# Variants of a minibinder against a DUF3224 protein

The target was a bacterial DUF3224 domain-containing protein.

Target sequence: MIATGTFEVDLTPQEDEAAPAGRMVINKTYQGGLAGKGLGQMISKRTDNGVAVYFAIEEFEGTLKGRAGTFSLLHNGNMSAETQSLNISVLEGSASGDLAGLKGAMRIIQQDGKHSYELDFEL

Starting binder: GKRRLYYLPEVGVEIEVDIIEDRGNYSISAKVYYRPEGSEERTLLFRIRPQYYGNLSEEEALERFEDFLAKLLREVLPFFLYFNR

Computed backbone of the complex, before any changes:
Amino acid sequence: MIATGTFEVDLTPQEDEAAPAGRMVINKTYQGGLAGKGLGQMISKRTDNGVAVYFAIEEFEGTLKGRAGTFSLLHNGNMSAETQSLNISVLEGSASGDLAGLKGAMRIIQQDGKHSYELDFEL
Amino acid sequence: GKRRLYYLPEVGVEIEVDIIEDRGNYSISAKVYYRPEGSEERTLLFRIRPQYYGNLSEEEALERFEDFLAKLLREVLPFFLYFNR
């Protein structure tokens, strides 16, 4: 099944002298097939030669095609001059409510100059 | 409040910084857009929630915010430009 829509992102960096990598709180607002909020924690690093990586765990609360519940998304982004990847997946076992058993993967897409997503999912 | 506009031509990024003063404290936030040269339209990549500064001049508060912004952009902007634009 496919859910599509848009989202907005608010970032709050977390300063911590003891942390070996960048840290950030992410607040997302989802519209469309997902309707609700995402709250994430991100860690990131960039090397001197321009290689970048981030990981995040994002907690969604709201509705997926009208089904109410919560679930977690796992993010891993990698970038270098030659290769780029972004993997976003539903953490199996994380879903609650009417979303219990949810599995899926999300793609970020550009559509009409907007932050758009496509969630390919199974219930 | 005051608004400052920054443009990063190498990556086509426009940054709109808002500064609000309240009784000697500063609240500074930003909106980060993709707007390539020659484009009349811009795409919001993300917002930076208000950061609060007390016991600083406006110039000191803005300098602190700019240092923080540089660190954030170095680490996350490539992902927003490539995947979230």
């Amino acid at each position: 099944m496919i859910a599509t829509g848009t989202f907005e992102v608010d970032l709050t960096p977390q300063e911590d002298e003891a942390a070996p990598a960048g840290r950030m709180v992410i607040n997302k607002t989802y519209q469309g097939g997902l309707a609700g909020k995402g709250l994430g924690q991100m860690i990131s690093k960039r090397t001197d030669n321009g290689v970048a990586v981030y990981f995040a765990i994002e907690e969604f609360e709201g509705t997926l095609k009208g089904r109410a519940g919560t679930f977690s998304l796992l993010h891993n982004g990698n970038m270098s001059a030659e290769t780029q990847s972004l993997n976003i997946s539903v953490l199996e076992g994380s879903a609650s409510g009417d979303l219990a058993g949810l599995k899926g993967a999300m793609r970020i897409i550009q559509q009409d100059g907007k932050h758009s997503y496509e969630l390919d999912f199974e219930l | 409040g005051k608004r400052r506009l920054y443009y990063l031509p190498e990556v086509g990024v426009e940054i709109e910084v808002d500064i609000i003063e309240d009784r000697g404290n500063y609240s500074i936030s930003a909106k980060v857009y993709y707007r390539p040269e020659g484009s009349e339209e811009r795409t919001l990549l993300f917002r930076i929630r208000p950061q609060y500064y007390g016991n600083l001049s406006e110039e000191e508060a803005l300098e602190r915010f700019e240092d923080f912004l540089a660190k954030l952009l170095r680490e996350v902007l490539p992902f927003f430009l490539y995947f979230n634009r």

All structures and binding outcomes here were predicted from modeled interfaces rather than measured.

## 1. R47P

With R47P, predicted affinity fell sharply against the reference (the best design so far, here the starting binder). In binder strand 4, R47 had formed salt bridges with target E8 and D10 and backbone hydrogen bonds with V9 and L11. The variant could not be placed reliably. Proline lacks an amide hydrogen, so it probably disrupted this strand pairing.

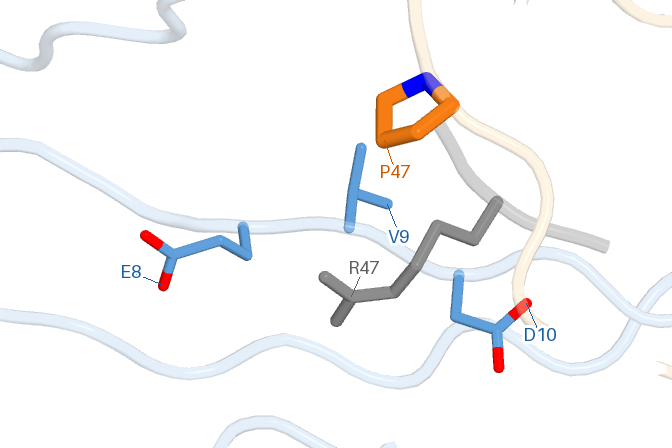
R47P beside target E8, V9 and D10, with the old side chain gray, the new one orange and target residues blue. These views use one predicted model apiece and draw its polar contacts as dashes; the text follows the consensus of the predictions, so the two can differ.

## 2. R74Y+E75N+F83I

Predicted binding was weaker with R74Y+E75N+F83I, all in binder helix 1. Y74 lost arginine's salt bridge to target D48, and the shorter N75 lost the hydrogen bond to target S44. F83 had rested against target M79, Q84, S85 and L86, whereas isoleucine met I108 instead. Any of these losses could have contributed.

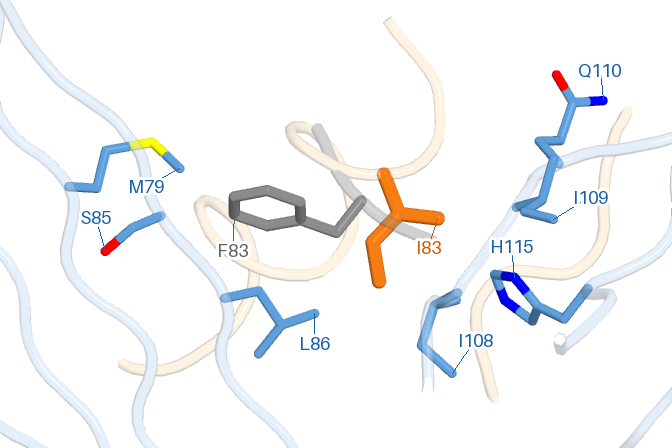
F83I among target M79, S85, L86 and I108.

## 3. R47F+F68R

R47F+F68R was expected to reduce affinity. F47 preserved the backbone pairing but had no charge to offer target E8 and D10. In the helix, R68 stayed against target P13 and added a salt bridge to E15, while binder R49 gained one to target D10. These new pairs apparently did not compensate.

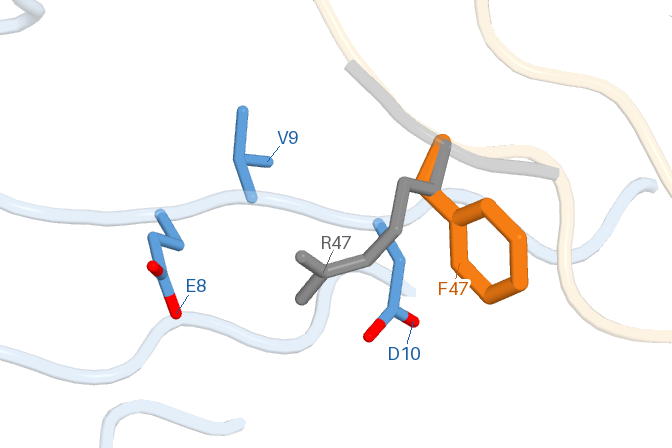
R47F beside target E8, V9 and D10.

## 4. F79Y

F79Y was predicted to destabilize the complex greatly. The helix residue F79 had nestled among target A52, V53, Y54, G77, N78 and M79. Tyrosine hydrogen-bonded to the V53 backbone and reached M42 but left G77, N78 and M79, and binder Y82 lost hold of target Q84. The extra hydroxyl probably forced the ring out of a close fit.

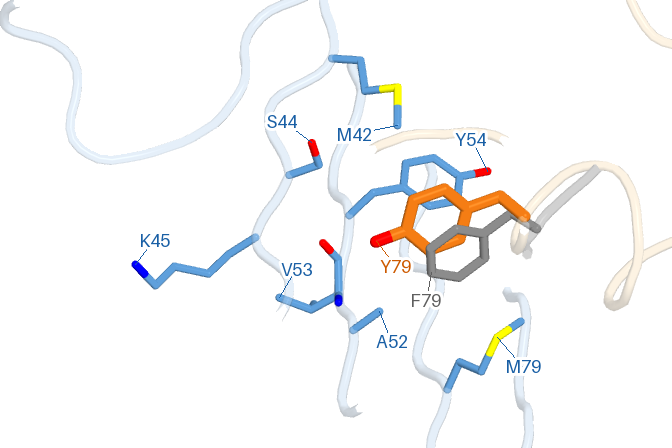
F79Y among target M42, A52, V53, Y54 and M79.

## 5. R74N+F80V

Predicted affinity was far lower for R74N+F80V. In the reference helix, R74 engaged target R46 and D48, and F80 covered target V9 and L11. Both replacements were shorter and may have fallen short of those partners, but no dependable model of the complex emerged.

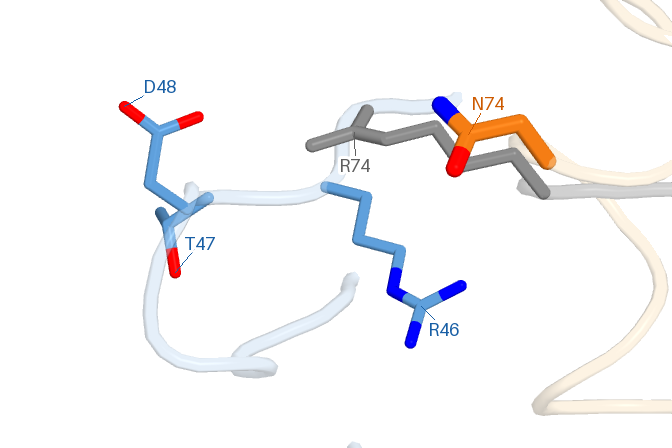
R74N near target R46, T47 and D48.

## 6. R47L

R47L made predicted binding much weaker. Leucine could not form salt bridges with target E8 and D10, and kept only the backbone bond to V9. Binder R49 also lost its backbone bond to target L11, suggesting that the strand pairing had loosened.

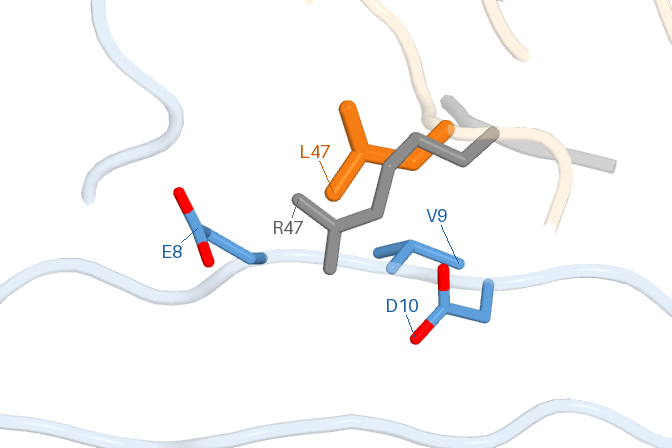
R47L beside target E8, V9 and D10.

## 7. R47K

Predicted affinity fell steeply with R47K. Lysine retained the backbone pairing and the salt bridge to target D10, but not the one to E8; binder N84 also lost its bond to target H115. Positive charge alone seemed insufficient, perhaps because arginine's longer, broader side chain could span both acids.

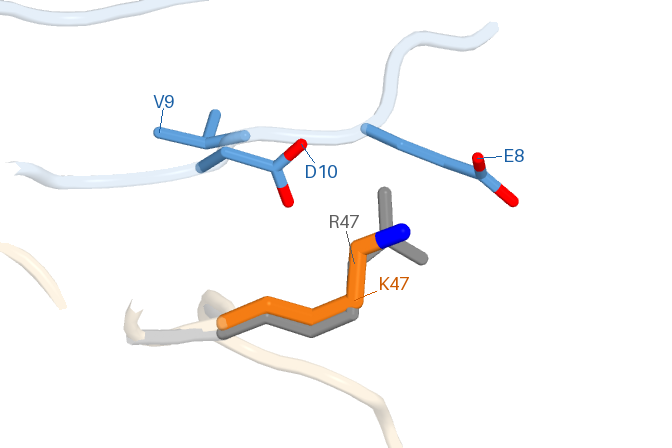
R47K beside target E8, V9 and D10.

## 8. R47Y+Q51H+F79L

R47Y+Q51H+F79L was expected to reduce affinity severely. It removed the binder's bridging arginine and the ring lying against target Y54 and M79, while Q51, in strand 5, had only grazed target T12. The binding arrangement was uncertain, and the effects could not be separated. The starting binder remained the reference.

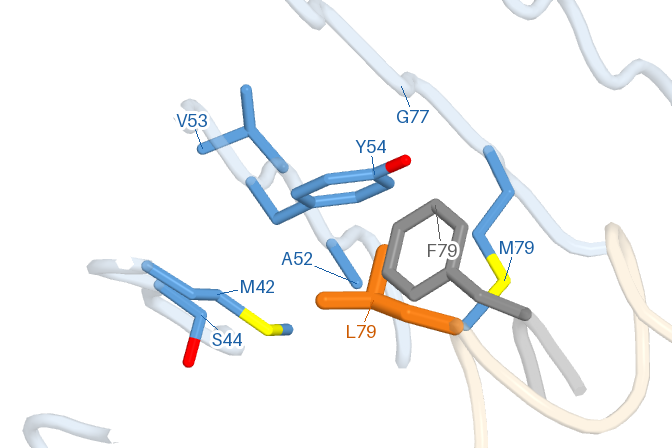
F79L among target A52, V53, Y54, G77 and M79.

## 9. D67R+L72V+R74W

Predicted affinity rose with D67R+L72V+R74W, which became the reference. Among these helix positions, 67 had no stable target contact before or after, and V72 kept leucine's contacts with target P13 and M24. W74 preserved the hydrogen bonds to target R46 and lay against R46 and D48, giving up the D48 salt bridge.

Elsewhere, binder R49 gained a salt bridge to target D10 and binder P78 met target R46, although binder F80 left target L11. Tryptophan's broad ring may have suited this surface, but no variant isolated it.

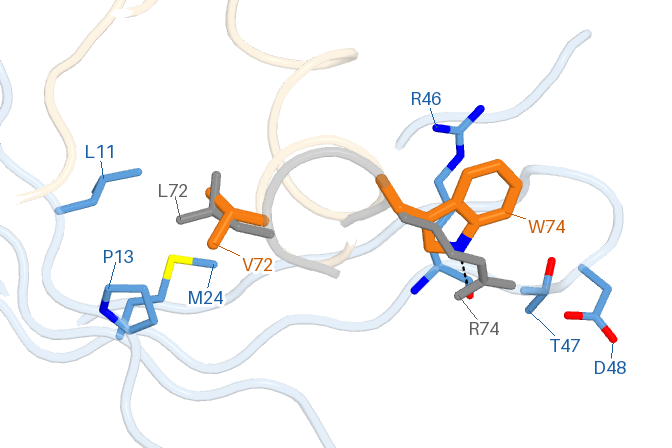
R74W and L72V with target P13, M24, R46 and D48.

## 10. N25E+T43S

N25E+T43S was predicted to stabilize the complex and was carried forward. Position 25, in binder strand 3, made no lasting target contact with either residue. In strand 4, S43 still touched target G113 but lost threonine's hydrogen bond to its backbone. The contacts did not explain the gain.

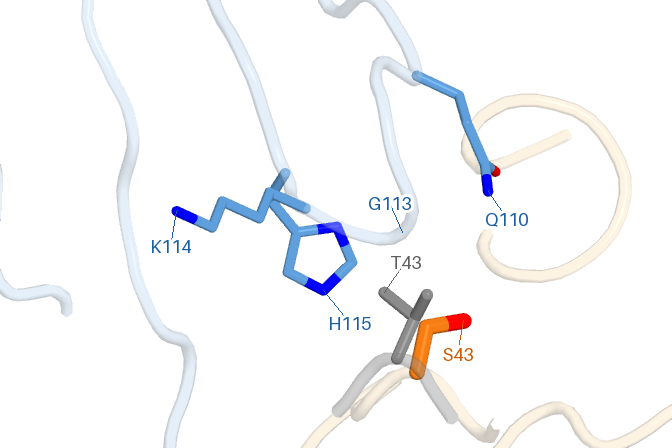
T43S near target Q110, G113, K114 and H115.

## 11. F79Y

On the updated reference, F79Y gave much weaker predicted binding. Tyrosine made hydrogen bonds to the backbone of target V53 and Y54 but lost phenylalanine's contacts with G77 and N78. Binder L44 also lost its bond to target H115. As in variant 4, added polar bonds apparently could not replace the original packing.

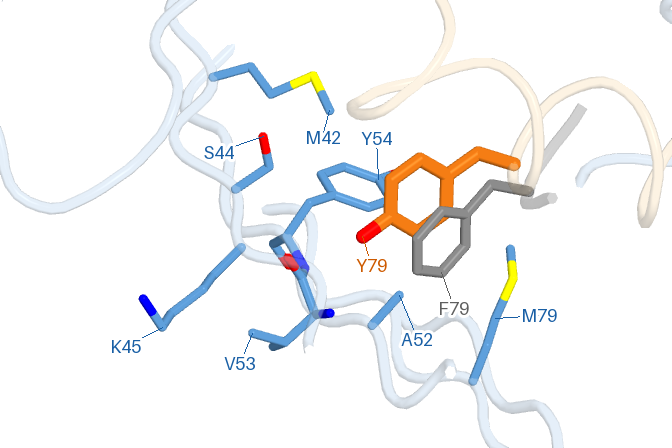
F79Y among target M42, A52, V53, Y54 and M79.

## 12. S43L

Predicted affinity was lower with S43L. Leucine reached target K114 as well as G113, but packing was lost between binder I48 and target P13 and between binder E75 and target S44. Extra bulk beside this target loop may have shifted the binder.

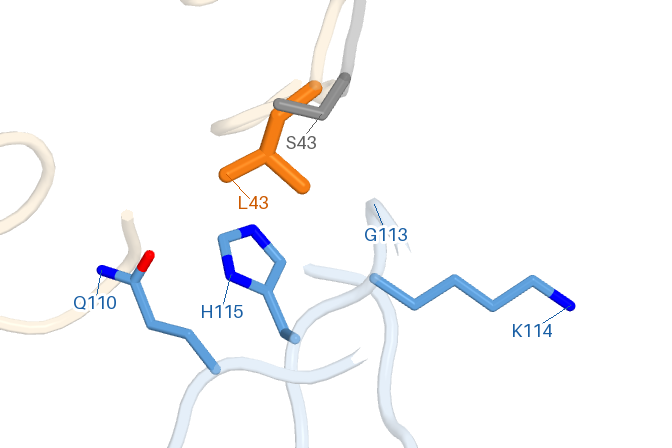
S43L near target G113, K114 and H115.

## 13. E14Y

E14Y left predicted affinity essentially unchanged and was not kept. Neither side chain at this position in binder strand 2 engaged the target consistently, which fitted the neutral result.

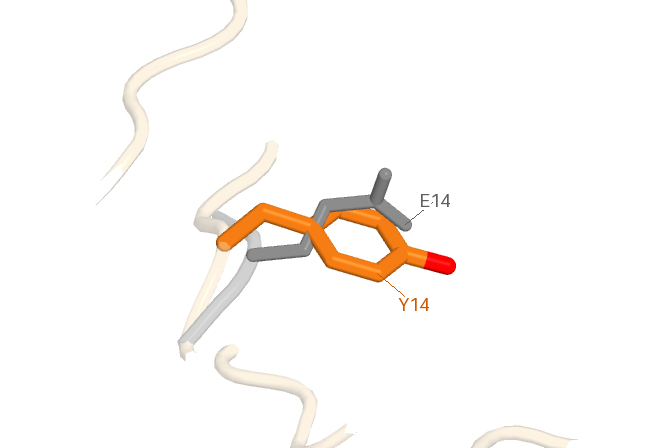
E14Y, with no target residue close enough to be drawn.

## 14. R47L

Made on the current reference, R47L was predicted to destabilize the complex severely. This time leucine kept the backbone bonds to target V9 and L11. The E8 and D10 salt bridges again disappeared, as did the bond from binder R49 to target L11. Backbone pairing at position 47 thus seemed insufficient without arginine's side chain.

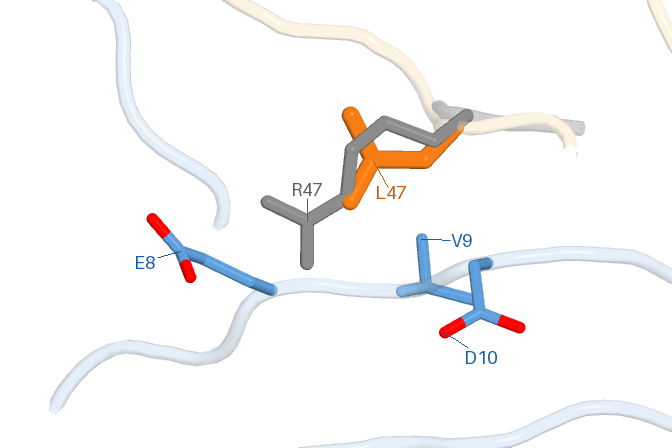
R47L beside target E8, V9 and D10.

## 15. W74P+P78F+Y82N

Predicted binding was far weaker for W74P+P78F+Y82N. P74 lost tryptophan's hydrogen bonds and nearly all contact with target R46, and proline may also have distorted the helix. The larger F78 added contacts with target A52 and M79, while N82 stayed on M79 and bonded through its backbone to target Q84. Those additions apparently could not offset the losses.

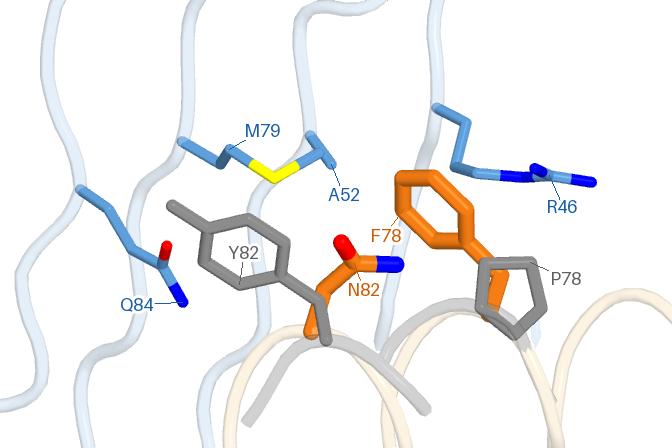
P78F and Y82N near target R46, A52, M79 and Q84, with the old binder laid onto the new pose.

## 16. L44M+Y82Q

With L44M+Y82Q, predicted affinity stayed about level, and the reference was retained. In strand 4, M44 lost the backbone bond to target H115. In the helix, Q82 kept contact with target M79 but not Q84. New contacts from binder Y34 and S43 around target D112 may have balanced these losses.

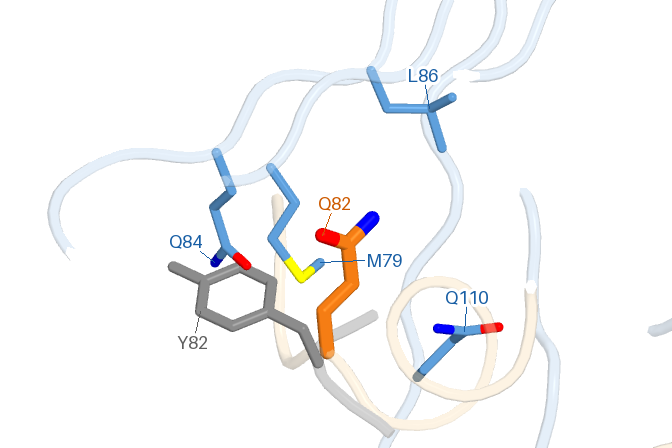
Y82Q near target M79, Q84, L86 and Q110.

## 17. F68M

F68M was expected to enhance affinity, and this variant became the reference. The helix residue F68 had been lying against target E15, whereas methionine settled on P13. A flexible, nonpolar side chain plausibly matched the proline ring better than phenylalanine matched the charged glutamate.

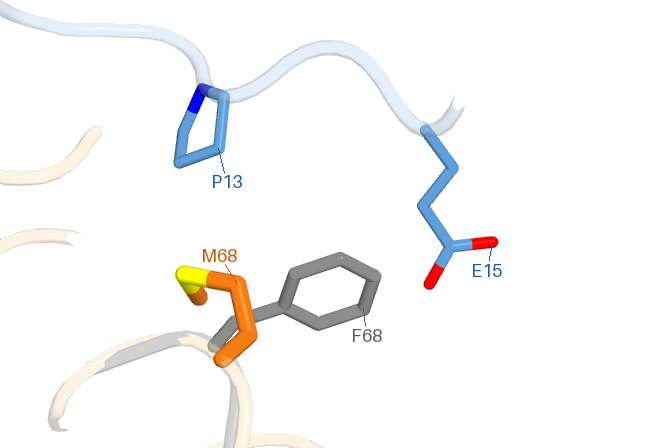
F68M beside target P13 and E15.

## 18. S43H+F79T+Y82S

Predicted affinity fell with S43H+F79T+Y82S. H43 extended its reach from target G113 to D112 and K114, and S82 exchanged packing against target M79 and Q84 for a hydrogen bond to Q84. The small T79 touched only target Y54. Leaving phenylalanine's site underfilled was a likely cost, though the other changes obscured its share.

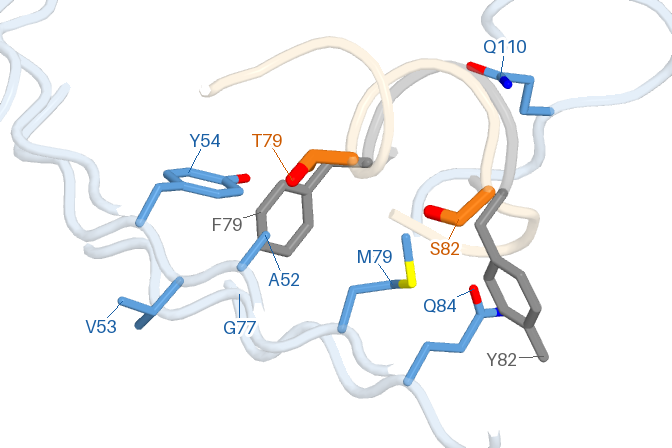
F79T and Y82S among target A52, Y54, M79, Q84 and Q110.

## The final design and what the predictions favored

Variant 17 was the best overall. It carried N25E+T43S+D67R+F68M+L72V+R74W, and its predicted affinity was far higher than the starting binder's.

Final binder: GKRRLYYLPEVGVEIEVDIIEDRGEYSISAKVYYRPEGSEERSLLFRIRPQYYGNLSEEEALERFERMLAKVLWEVLPFFLYFNR

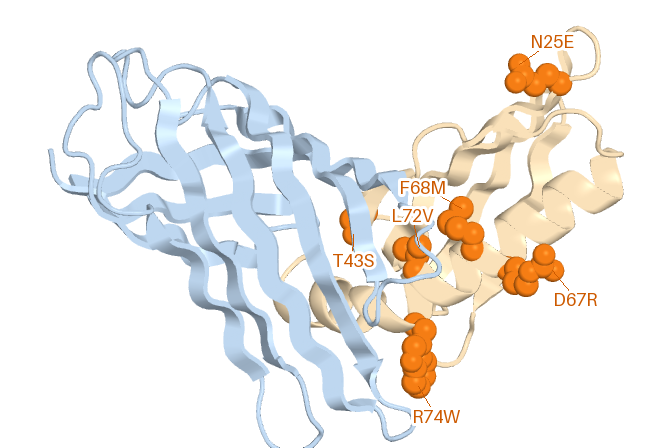
The final complex, with the target pale blue, the binder pale orange and side chains that differ from the start as orange spheres.

The predictions favored a binder strand paired with target V9 and L11, with arginine at position 47 bridging target E8 and D10. Every variant replacing that arginine had weaker predicted binding, even with lysine. At binder position 43, beside target G113, small serine was preferred to leucine.

On the helix, the favored design placed F79 between target A52–Y54 and G77–M79, and F83 against target M79 and Q84–L86. Nonpolar M68 and V72 covered target P13, W74 lay along target R46, and E75 hydrogen-bonded to target S44. Of these positions, only 68 and 79 were tested alone.

The predictions argued against losing R47, adding a hydroxyl to F79 and, less certainly, shrinking the binder's aromatic residues at 79, 80 and 83 or placing proline at 74.